Side-chain replacements in a minibinder against a DUF3168 protein

The target is a DUF3168 domain-containing protein from Coriobacteriales, possibly a single domain of the full protein.

Target sequence: MDAERACVDYLNACCVGAPAYYDVPDPRPSTLVVVERTGGGAGEGPTSRPVLDIQCWAGSRRDAALLAQSVGDALADMPGAVENVAHASVASTFRDRDLESGSPRYHLVCELYANE

Starting minibinder, 93 residues: GLAALIRLFREDPDLLQAVQEFFRVLLKRGDDGLDEDTVVEKLRKVLKNNNFDPDLVEEVASLLSPNFDFFIRRLRRRRRRRRRRRRRRRRRQ

Computed backbone of the complex, before any changes:
Amino acid sequence: MDAERACVDYLNACCVGAPAYYDVPDPRPSTLVVVERTGGGAGEGPTSRPVLDIQCWAGSRRDAALLAQSVGDALADMPGAVENVAHASVASTFRDRDLESGSPRYHLVCELYANE
Amino acid sequence: GLAALIRLFREDPDLLQAVQEFFRVLLKRGDDGLDEDTVVEKLRKVLKNNNFDPDLVEEVASLLSPNFDFFIRRLRRRRRRRRRRRRRRRRRQ
Repeated sequence: MDAERACVDYLNACCVGAPAYYDVPDPRPSTLVVVERTGGGAGEGPTSRPVLDIQCWAGSRRDAALLAQSVGDALADMPGAVENVAHASVASTFRDRDLESGSPRYHLVCELYANE
Repeated sequence: GLAALIRLFREDPDLLQAVQEFFRVLLKRGDDGLDEDTVVEKLRKVLKNNNFDPDLVEEVASLLSPNFDFFIRRLRRRRRRRRRRRRRRRRRQ
């Protein structure tokens, strides 16, 4: 399973409050979700456990936090909506700013349990 | 599930953008009714006003309707969180 693509497509269909991407678009919108696989395990066995960094960017800390909460709610529902995902959990959340633009963002670290 | 809707949005990014904007506006307006008939009819009007093909508009409506509770549960939760965040910021002043 291409976990990044599956997550992006799912989050877009959920209409979480911003478009989701697995590559940062050019031009970059001010509010967006970016999904990156962190490589969090050896992970390509018959049962894969991809770990995703899901970045929630917005024009303010408040809006980024709200977006992150909406994305987290959607991720919790992913196993019921996406047939190849047996389990999904948000392992941690943290906040930073993009070094280049200074834009605030929240990260959700999400572990999926997926069939290949 | 959402598979048919995901496929439709993948093939038509302008449609995806319009539907996402619809829900963003619905979130902000806060006091609009959220029953299925009301929401789906508003979506039809918005998509028609954006010149989408009527057959495509009905396809989106038909795919949204069986997933309606999925969208509305989450929208109601998002509205509640926005109200709480506003109150916290004002109290810090």

The site spans two helical stretches of the target, R5 to C14 and R62 to D77, with the loop from C15 to P19 and nearby A81. It mixes nonpolar surface with acidic and basic side chains, and the binder meets it with helices 1, 2 and 5. All structures and binding outcomes here come from a structure prediction model, and none is measured. Replacements are always in the binder and are made on the running best, initially the starting design.

Trial 1 is F70R/R81L/R86W. Binder F70 rests on target Y10, C14 and D77, R81 bonds with target Q69 and D73, and R86 has no steady partner. Relative to the running best, the predicted interaction is weaker. R70 forms a salt bridge with target D77, but L81 only grazes target Q69 and the binder shifts. The new charge pair apparently cannot make up for the lost packing and polar bonds.

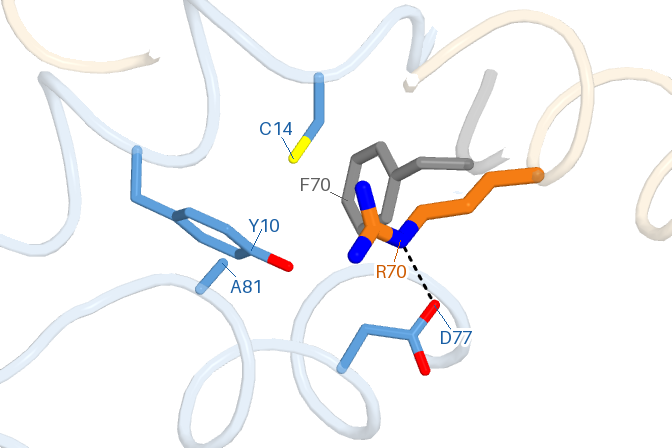
F70R beside target Y10, C14, D77 and A81, with the old side chain gray, the new one orange and target residues blue. The close-ups each come from a single predicted structure, whose polar contacts are dashed; a bond that most other predictions lack is treated as absent in the text.

Trial 2 is F9A/R77K. Binder F9 covers target A13, and R77 pairs with target D73. The computed consequence for complex formation is a large loss. The binder cannot be placed reliably. Alanine may leave the small nonpolar target A13 uncovered, though the two replacements are not separated.

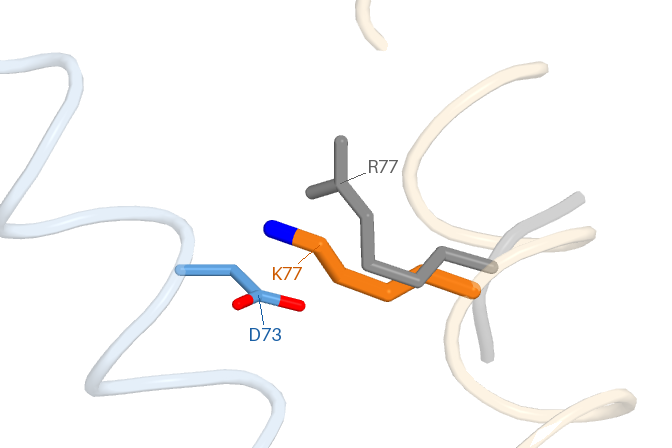
R77K near target D73, overlaid on the earlier pose.

Trial 3 is I6Y/R10W/R81V. Binder I6 and R10 meet target D9, by packing and a salt bridge respectively, and R81 bonds with target Q69 and D73. This binder is predicted to engage far less tightly than the running best. No dependable arrangement emerges. Two bulky rings may crowd helix 1 while two salt bridges are removed.

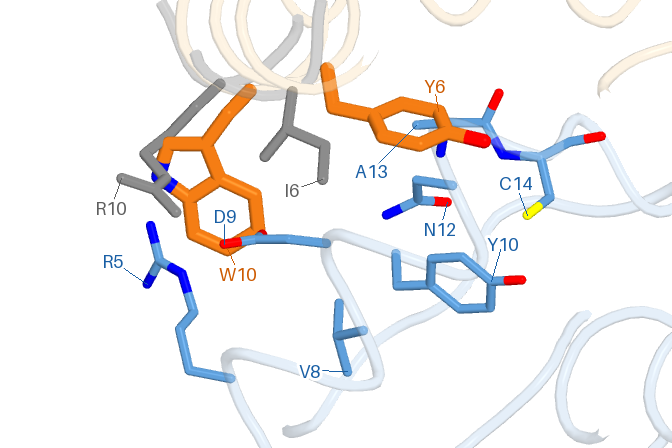
R10W and I6Y near target R5, D9, Y10 and A13, overlaid on the earlier pose.

Trial 4 is L2W/I6N/Q20I. Binder L2 lies against target Y10 and A81, I6 touches target D9, and Q20 hydrogen-bonds to target N12, including its backbone. The replacements make the modelled interaction much weaker. The pose is uncertain, but isoleucine cannot supply glutamine's hydrogen bonds, and tryptophan may be too large for its place.

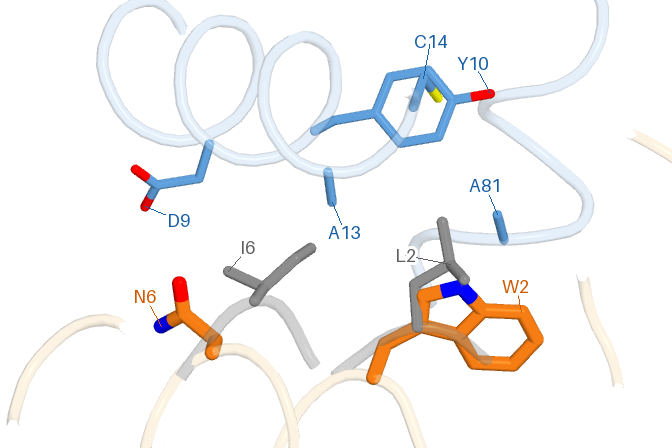
L2W and I6N near target D9, Y10 and A81, overlaid on the earlier pose.

Trial 5 is L2I/L16R/R24Y. Binder L2 touches target Y10 and A81, L16 touches target N12, and R24 skims target G17 and A18. The predicted effect on binding is a large loss. I2 and R16 keep the same partners, Y24 settles on target G17, and binder R78 loses its hydrogen bond to the target C15 backbone. These modest changes do not explain so large a drop.

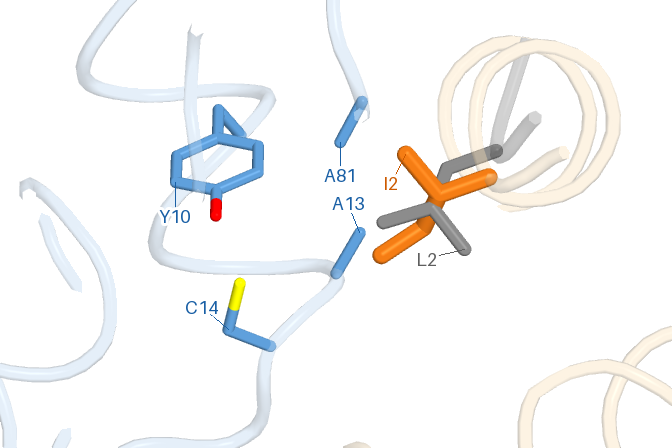
L2I beside target Y10, A13, C14 and A81.

Trial 6 is R24N/F71L/R77K. Binder R24 skims the target loop, F71 covers target A13 and C14, and R77 pairs with target D73. The variant is expected to bind about as tightly as the running best, which stays in place. L71 retains only target C14, while N24 and K77 brush target G17 and D73 respectively. Either the lost contacts matter little or opposing effects cancel.

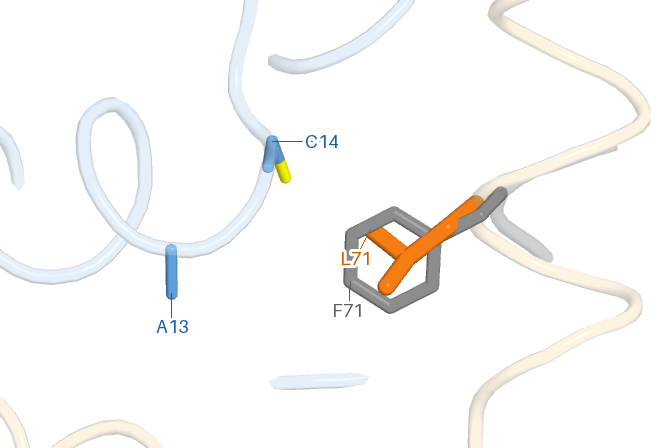
F71L beside target A13 and C14.

Trial 7 is V19L/F23L/R77E. Binder V19 grazes target C15, F23 presses against it, and R77 pairs with target D73. Relative to the running best, the computed interaction is far weaker. There is no trustworthy pose to inspect. Glutamate would probably repel target D73, and the leucines may fit the loop poorly.

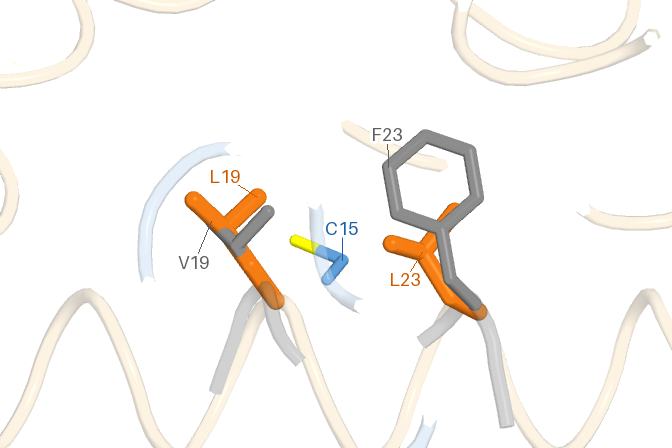
F23L and V19L near target C15, overlaid on the earlier pose.

Trial 8 is R74A/R77D. Binder R74 lies on target C14 and hydrogen-bonds to its backbone, and R77 pairs with target D73. For complex formation, the prediction is a large loss. A74 has no steady contact, D77 sits near the like charge of target D73, and the binder shifts, taking its L2 and F70 off target Y10. Repulsion plausibly compounds the missing contacts.

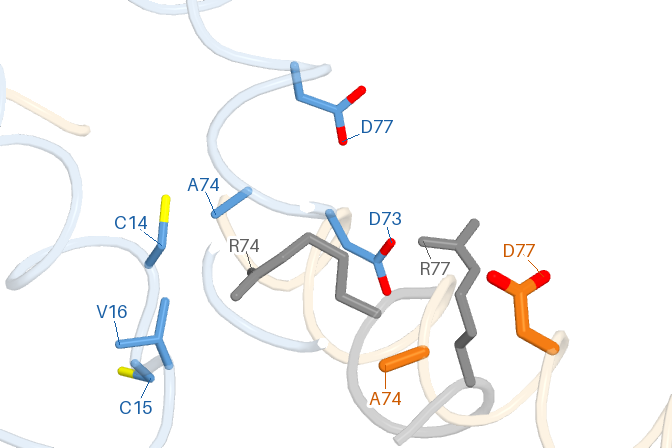
R74A and R77D beside target C14, D73 and D77.

Trial 9 is R24E/R78L. Binder R24 skims the target loop, while R78 hydrogen-bonds to target S70 and the backbone of target C15 and V16. This binder is modelled as engaging less tightly than the running best. E24 grazes target G17, and L78 merely rests on target S70. The likely cost is the polar link between the target's loop and helix, which leucine cannot make.

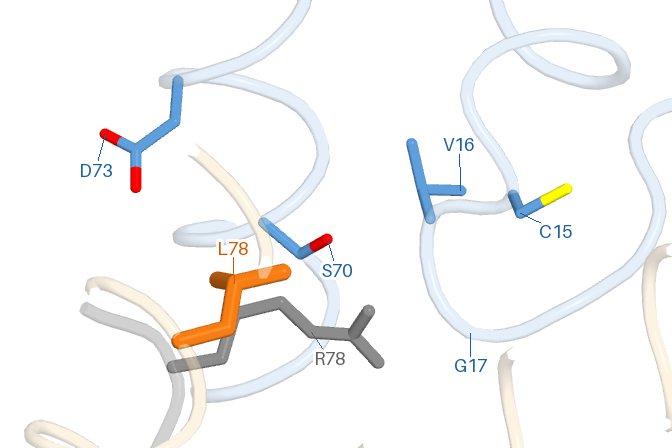
R78L beside target C15, V16 and S70.

Trial 10 is Q20V/F70L. Binder Q20 bonds with target N12, and F70 covers target Y10, C14 and D77. The pair makes the predicted interaction much weaker. Placement is unreliable, so the lost amide and reduced nonpolar coverage are both only candidate causes.

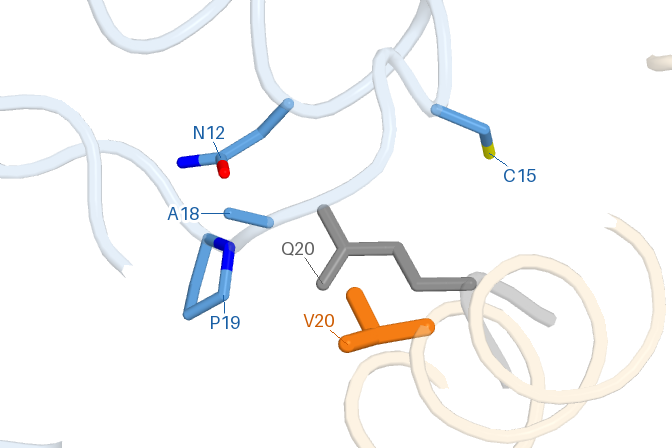
Q20V near target N12, C15, A18 and P19, overlaid on the earlier pose.

Trial 11 is F9L/Q20E. Binder F9 covers target A13, and Q20 meets target N12 and C15. The modelled result is a large loss of binding. No convincing pose appears. Glutamate keeps glutamine's shape but lacks its hydrogen-bond donor, which may matter alongside the missing ring.

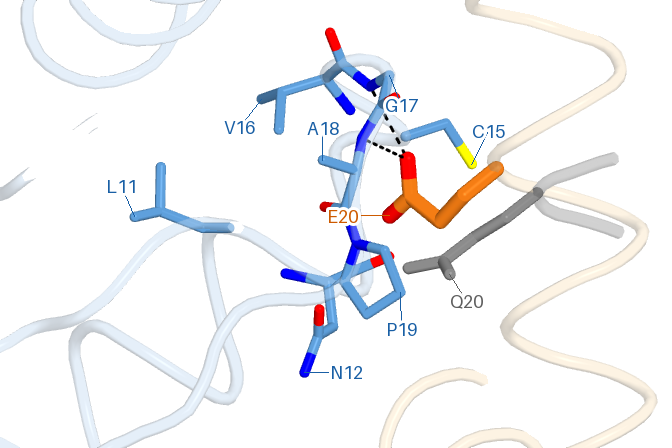
Q20E beside target N12, C15 and V16.

Trial 12 is I6Y/R86E. Binder I6 touches target D9, and R86 has no steady partner. The variant is predicted to hold the target far less tightly than the running best does. Its position is unresolved. Crowding by tyrosine, also present in trial 3, is a reasonable but unisolated explanation.

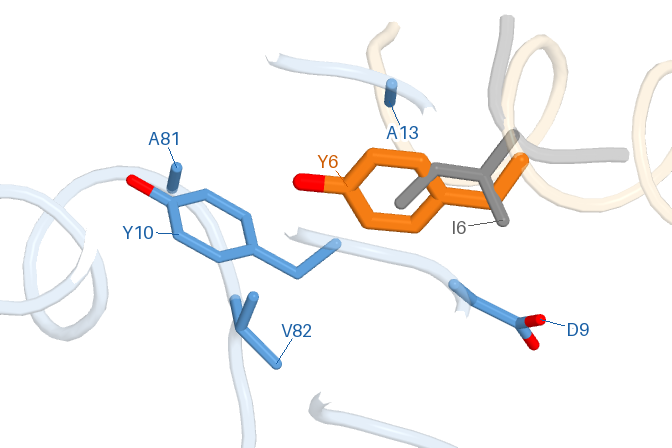
I6Y beside target D9, Y10 and A13.

Trial 13 is Q20W/R74I. Binder Q20 and R74 hydrogen-bond to the target backbone at N12 and C14 respectively. Together the replacements make the computed interaction far weaker. The contacts cannot be read reliably, but isoleucine has no side-chain donor, and tryptophan probably cannot reproduce glutamine's geometry.

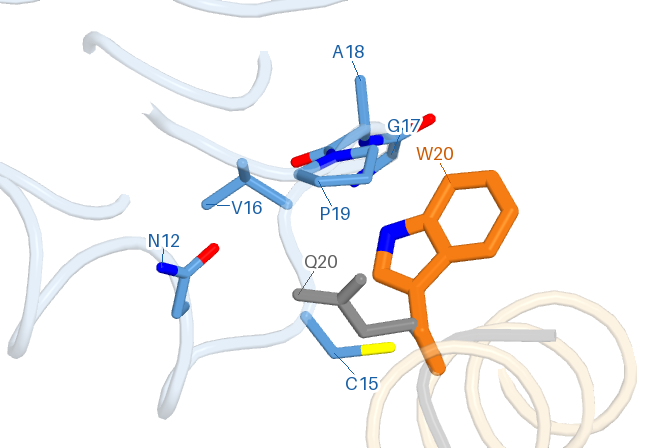
Q20W beside target N12, C15 and P19.

Trial 14 is R10K/R81F. Binder R10 pairs with target D9 near the like charge of target R5, and R81 bonds with target Q69 and D73. The predicted consequence is essentially no difference, and neither replacement is kept. K10 preserves the salt bridge, and F81 lies against target L66 and Q69. Ring packing may offset the lost polar bonds.

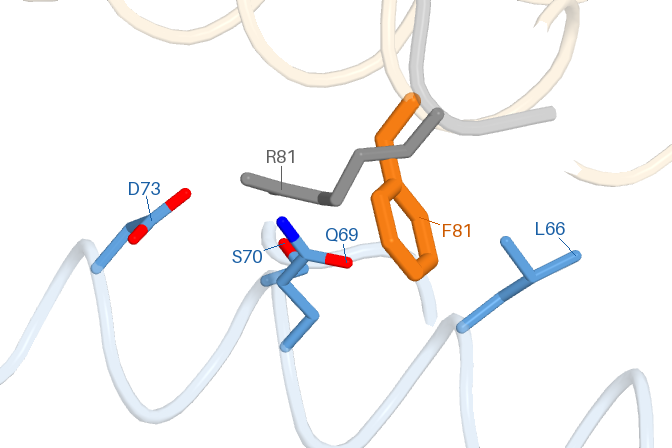
R81F beside target L66, Q69, S70 and D73.

Trial 15 is R82Y/R85S/R86E. Binder R82 grazes target L66, R85 rests on it, and R86 has no steady partner. This binder is predicted to engage more tightly and becomes the running best. S85 hydrogen-bonds to target R62 while still touching target L66, E86 forms a salt bridge with that arginine, and Y82 brushes both residues. Trading three positive charges for partners suited to target R62 probably helps, although no single replacement can be credited.

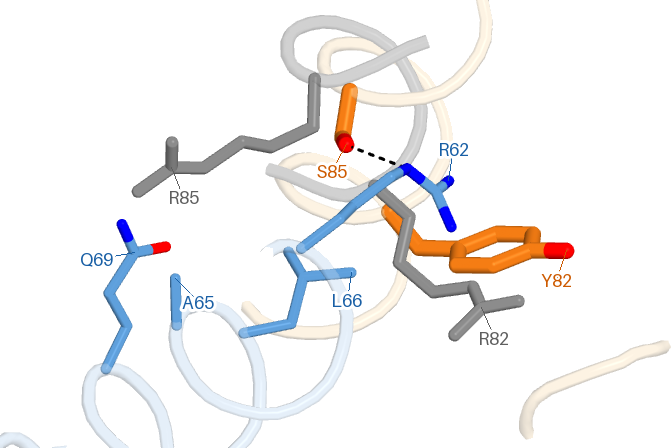
R85S and R82Y beside target R62, A65, L66 and Q69.

Trial 16 is V19I/R78Y/E86L. Binder V19 grazes target C15, R78 bonds to the target loop backbone, and E86 pairs with target R62. Relative to the new running best, the modelled interaction is weaker. I19 changes little, Y78 lies on target L66 and S70, and L86 hardly reaches target R62. Losing the backbone bonds and the salt bridge is the likely reason.

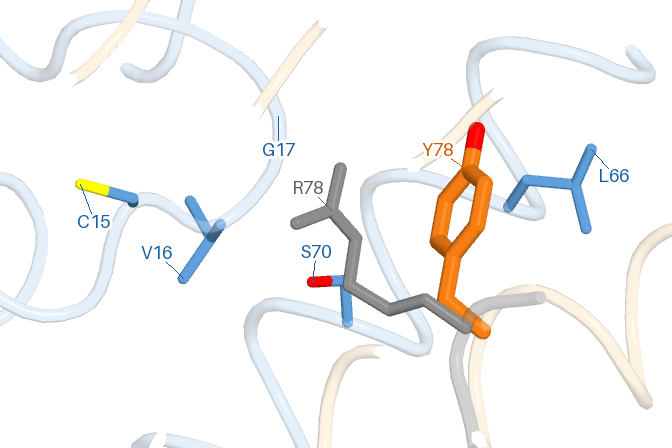
R78Y beside target C15, V16, L66 and S70.

Trial 17 is R24N/R77K. Binder R24 now has no steady contact, and R77 pairs with target D73. The computed consequence for complex formation is a gain, and both replacements are carried forward. N24 touches target G17 and hydrogen-bonds to its backbone. K77 only brushes target D73, against which binder R74 now rests. The added loop bond may explain the gain. Trial 6 includes this pair without a gain, but it also carries F71L and lacks the trial 15 replacements, and either difference could matter.

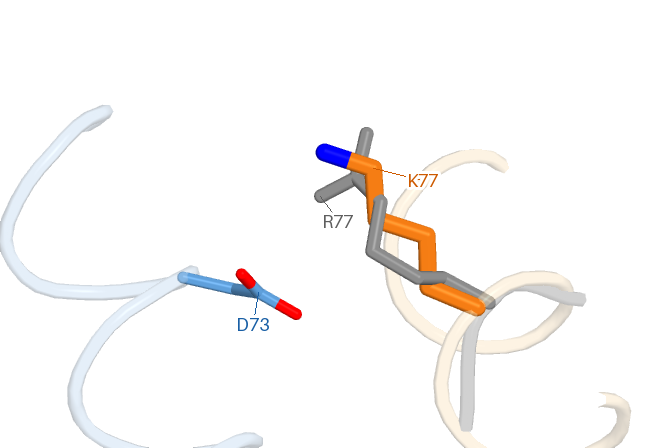
R77K beside target D73.

Trial 18 is I6T/F71H/R73T. Binder I6 touches target D9, F71 covers target A13 and C14, and R73 pairs with target D77. The variant is expected to bind less tightly than the running best. T6 keeps its partner, H71 trades packing for a hydrogen bond to the target A13 backbone, and T73 has no steady contact. Binder L2 also leaves target Y10 and A81. Reduced nonpolar packing and the missing salt bridge seem to outweigh the new contacts.

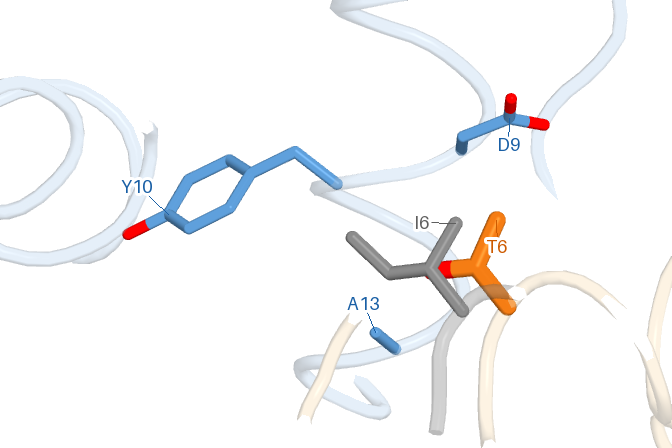
I6T beside target D9, Y10 and A13.

Trial 19 is R10A/R74L/R81N. These binder arginines form salt bridges with target D9, D77 and D73 respectively. The predicted interaction is neither appreciably stronger nor weaker, so the running best stands. A10 grazes target D9, L74 lies on target C14 and D73, and N81 touches target Q69. The three bridges appear dispensable in this setting, perhaps because leucine preserves much of the packing.

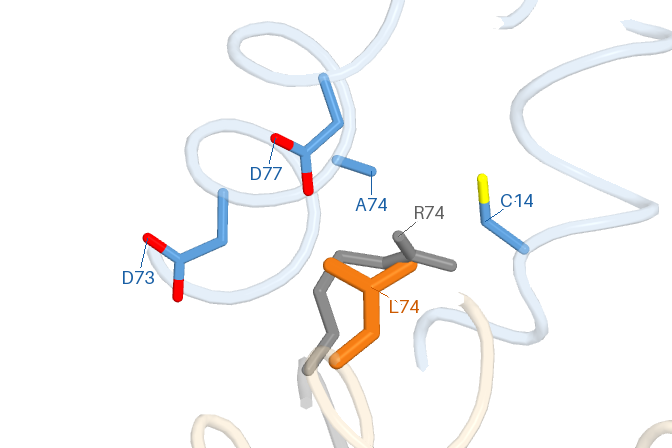
R74L beside target C14, D73, A74 and D77.

The overall best is the trial 17 design, carrying R24N/R77K/R82Y/R85S/R86E. It is predicted to bind better than the start, with a confidently modelled interface.

Final sequence: GLAALIRLFREDPDLLQAVQEFFNVLLKRGDDGLDEDTVVEKLRKVLKNNNFDPDLVEEVASLLSPNFDFFIRRLRKRRRRYRRSERRRRRRQ

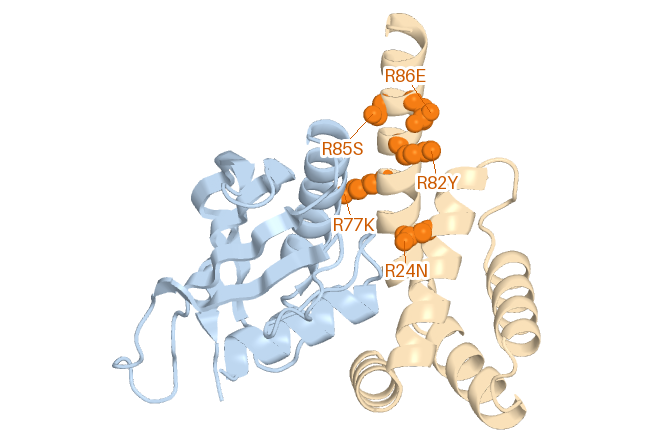
The final complex, with the target pale blue, the binder pale orange and side chains that differ from the start as orange spheres.

The predictions favor a binder that covers target Y10, A13, C14, C15 and A81 with nonpolar side chains, here L2, F9, F23, F70 and F71, and keeps isoleucine at position 6. They favor hydrogen bonds to the target backbone, from binder Q20 to N12, N24 to G17, and R78 to C15 and V16. Near target R62, they prefer a small polar residue at binder position 85 and an acid at 86, tested together with Y82. Binder position 77 accepts lysine or arginine, while 10, 74 and 81 can do without their salt bridges in at least one combination.

The predictions disfavor designs with an acid at binder position 77 facing target D73, tyrosine at 6, a smaller side chain at 9, or any tested replacement of Q20, F70 or R78. Because every trial combines replacements, these preferences are inferences from groups of changes.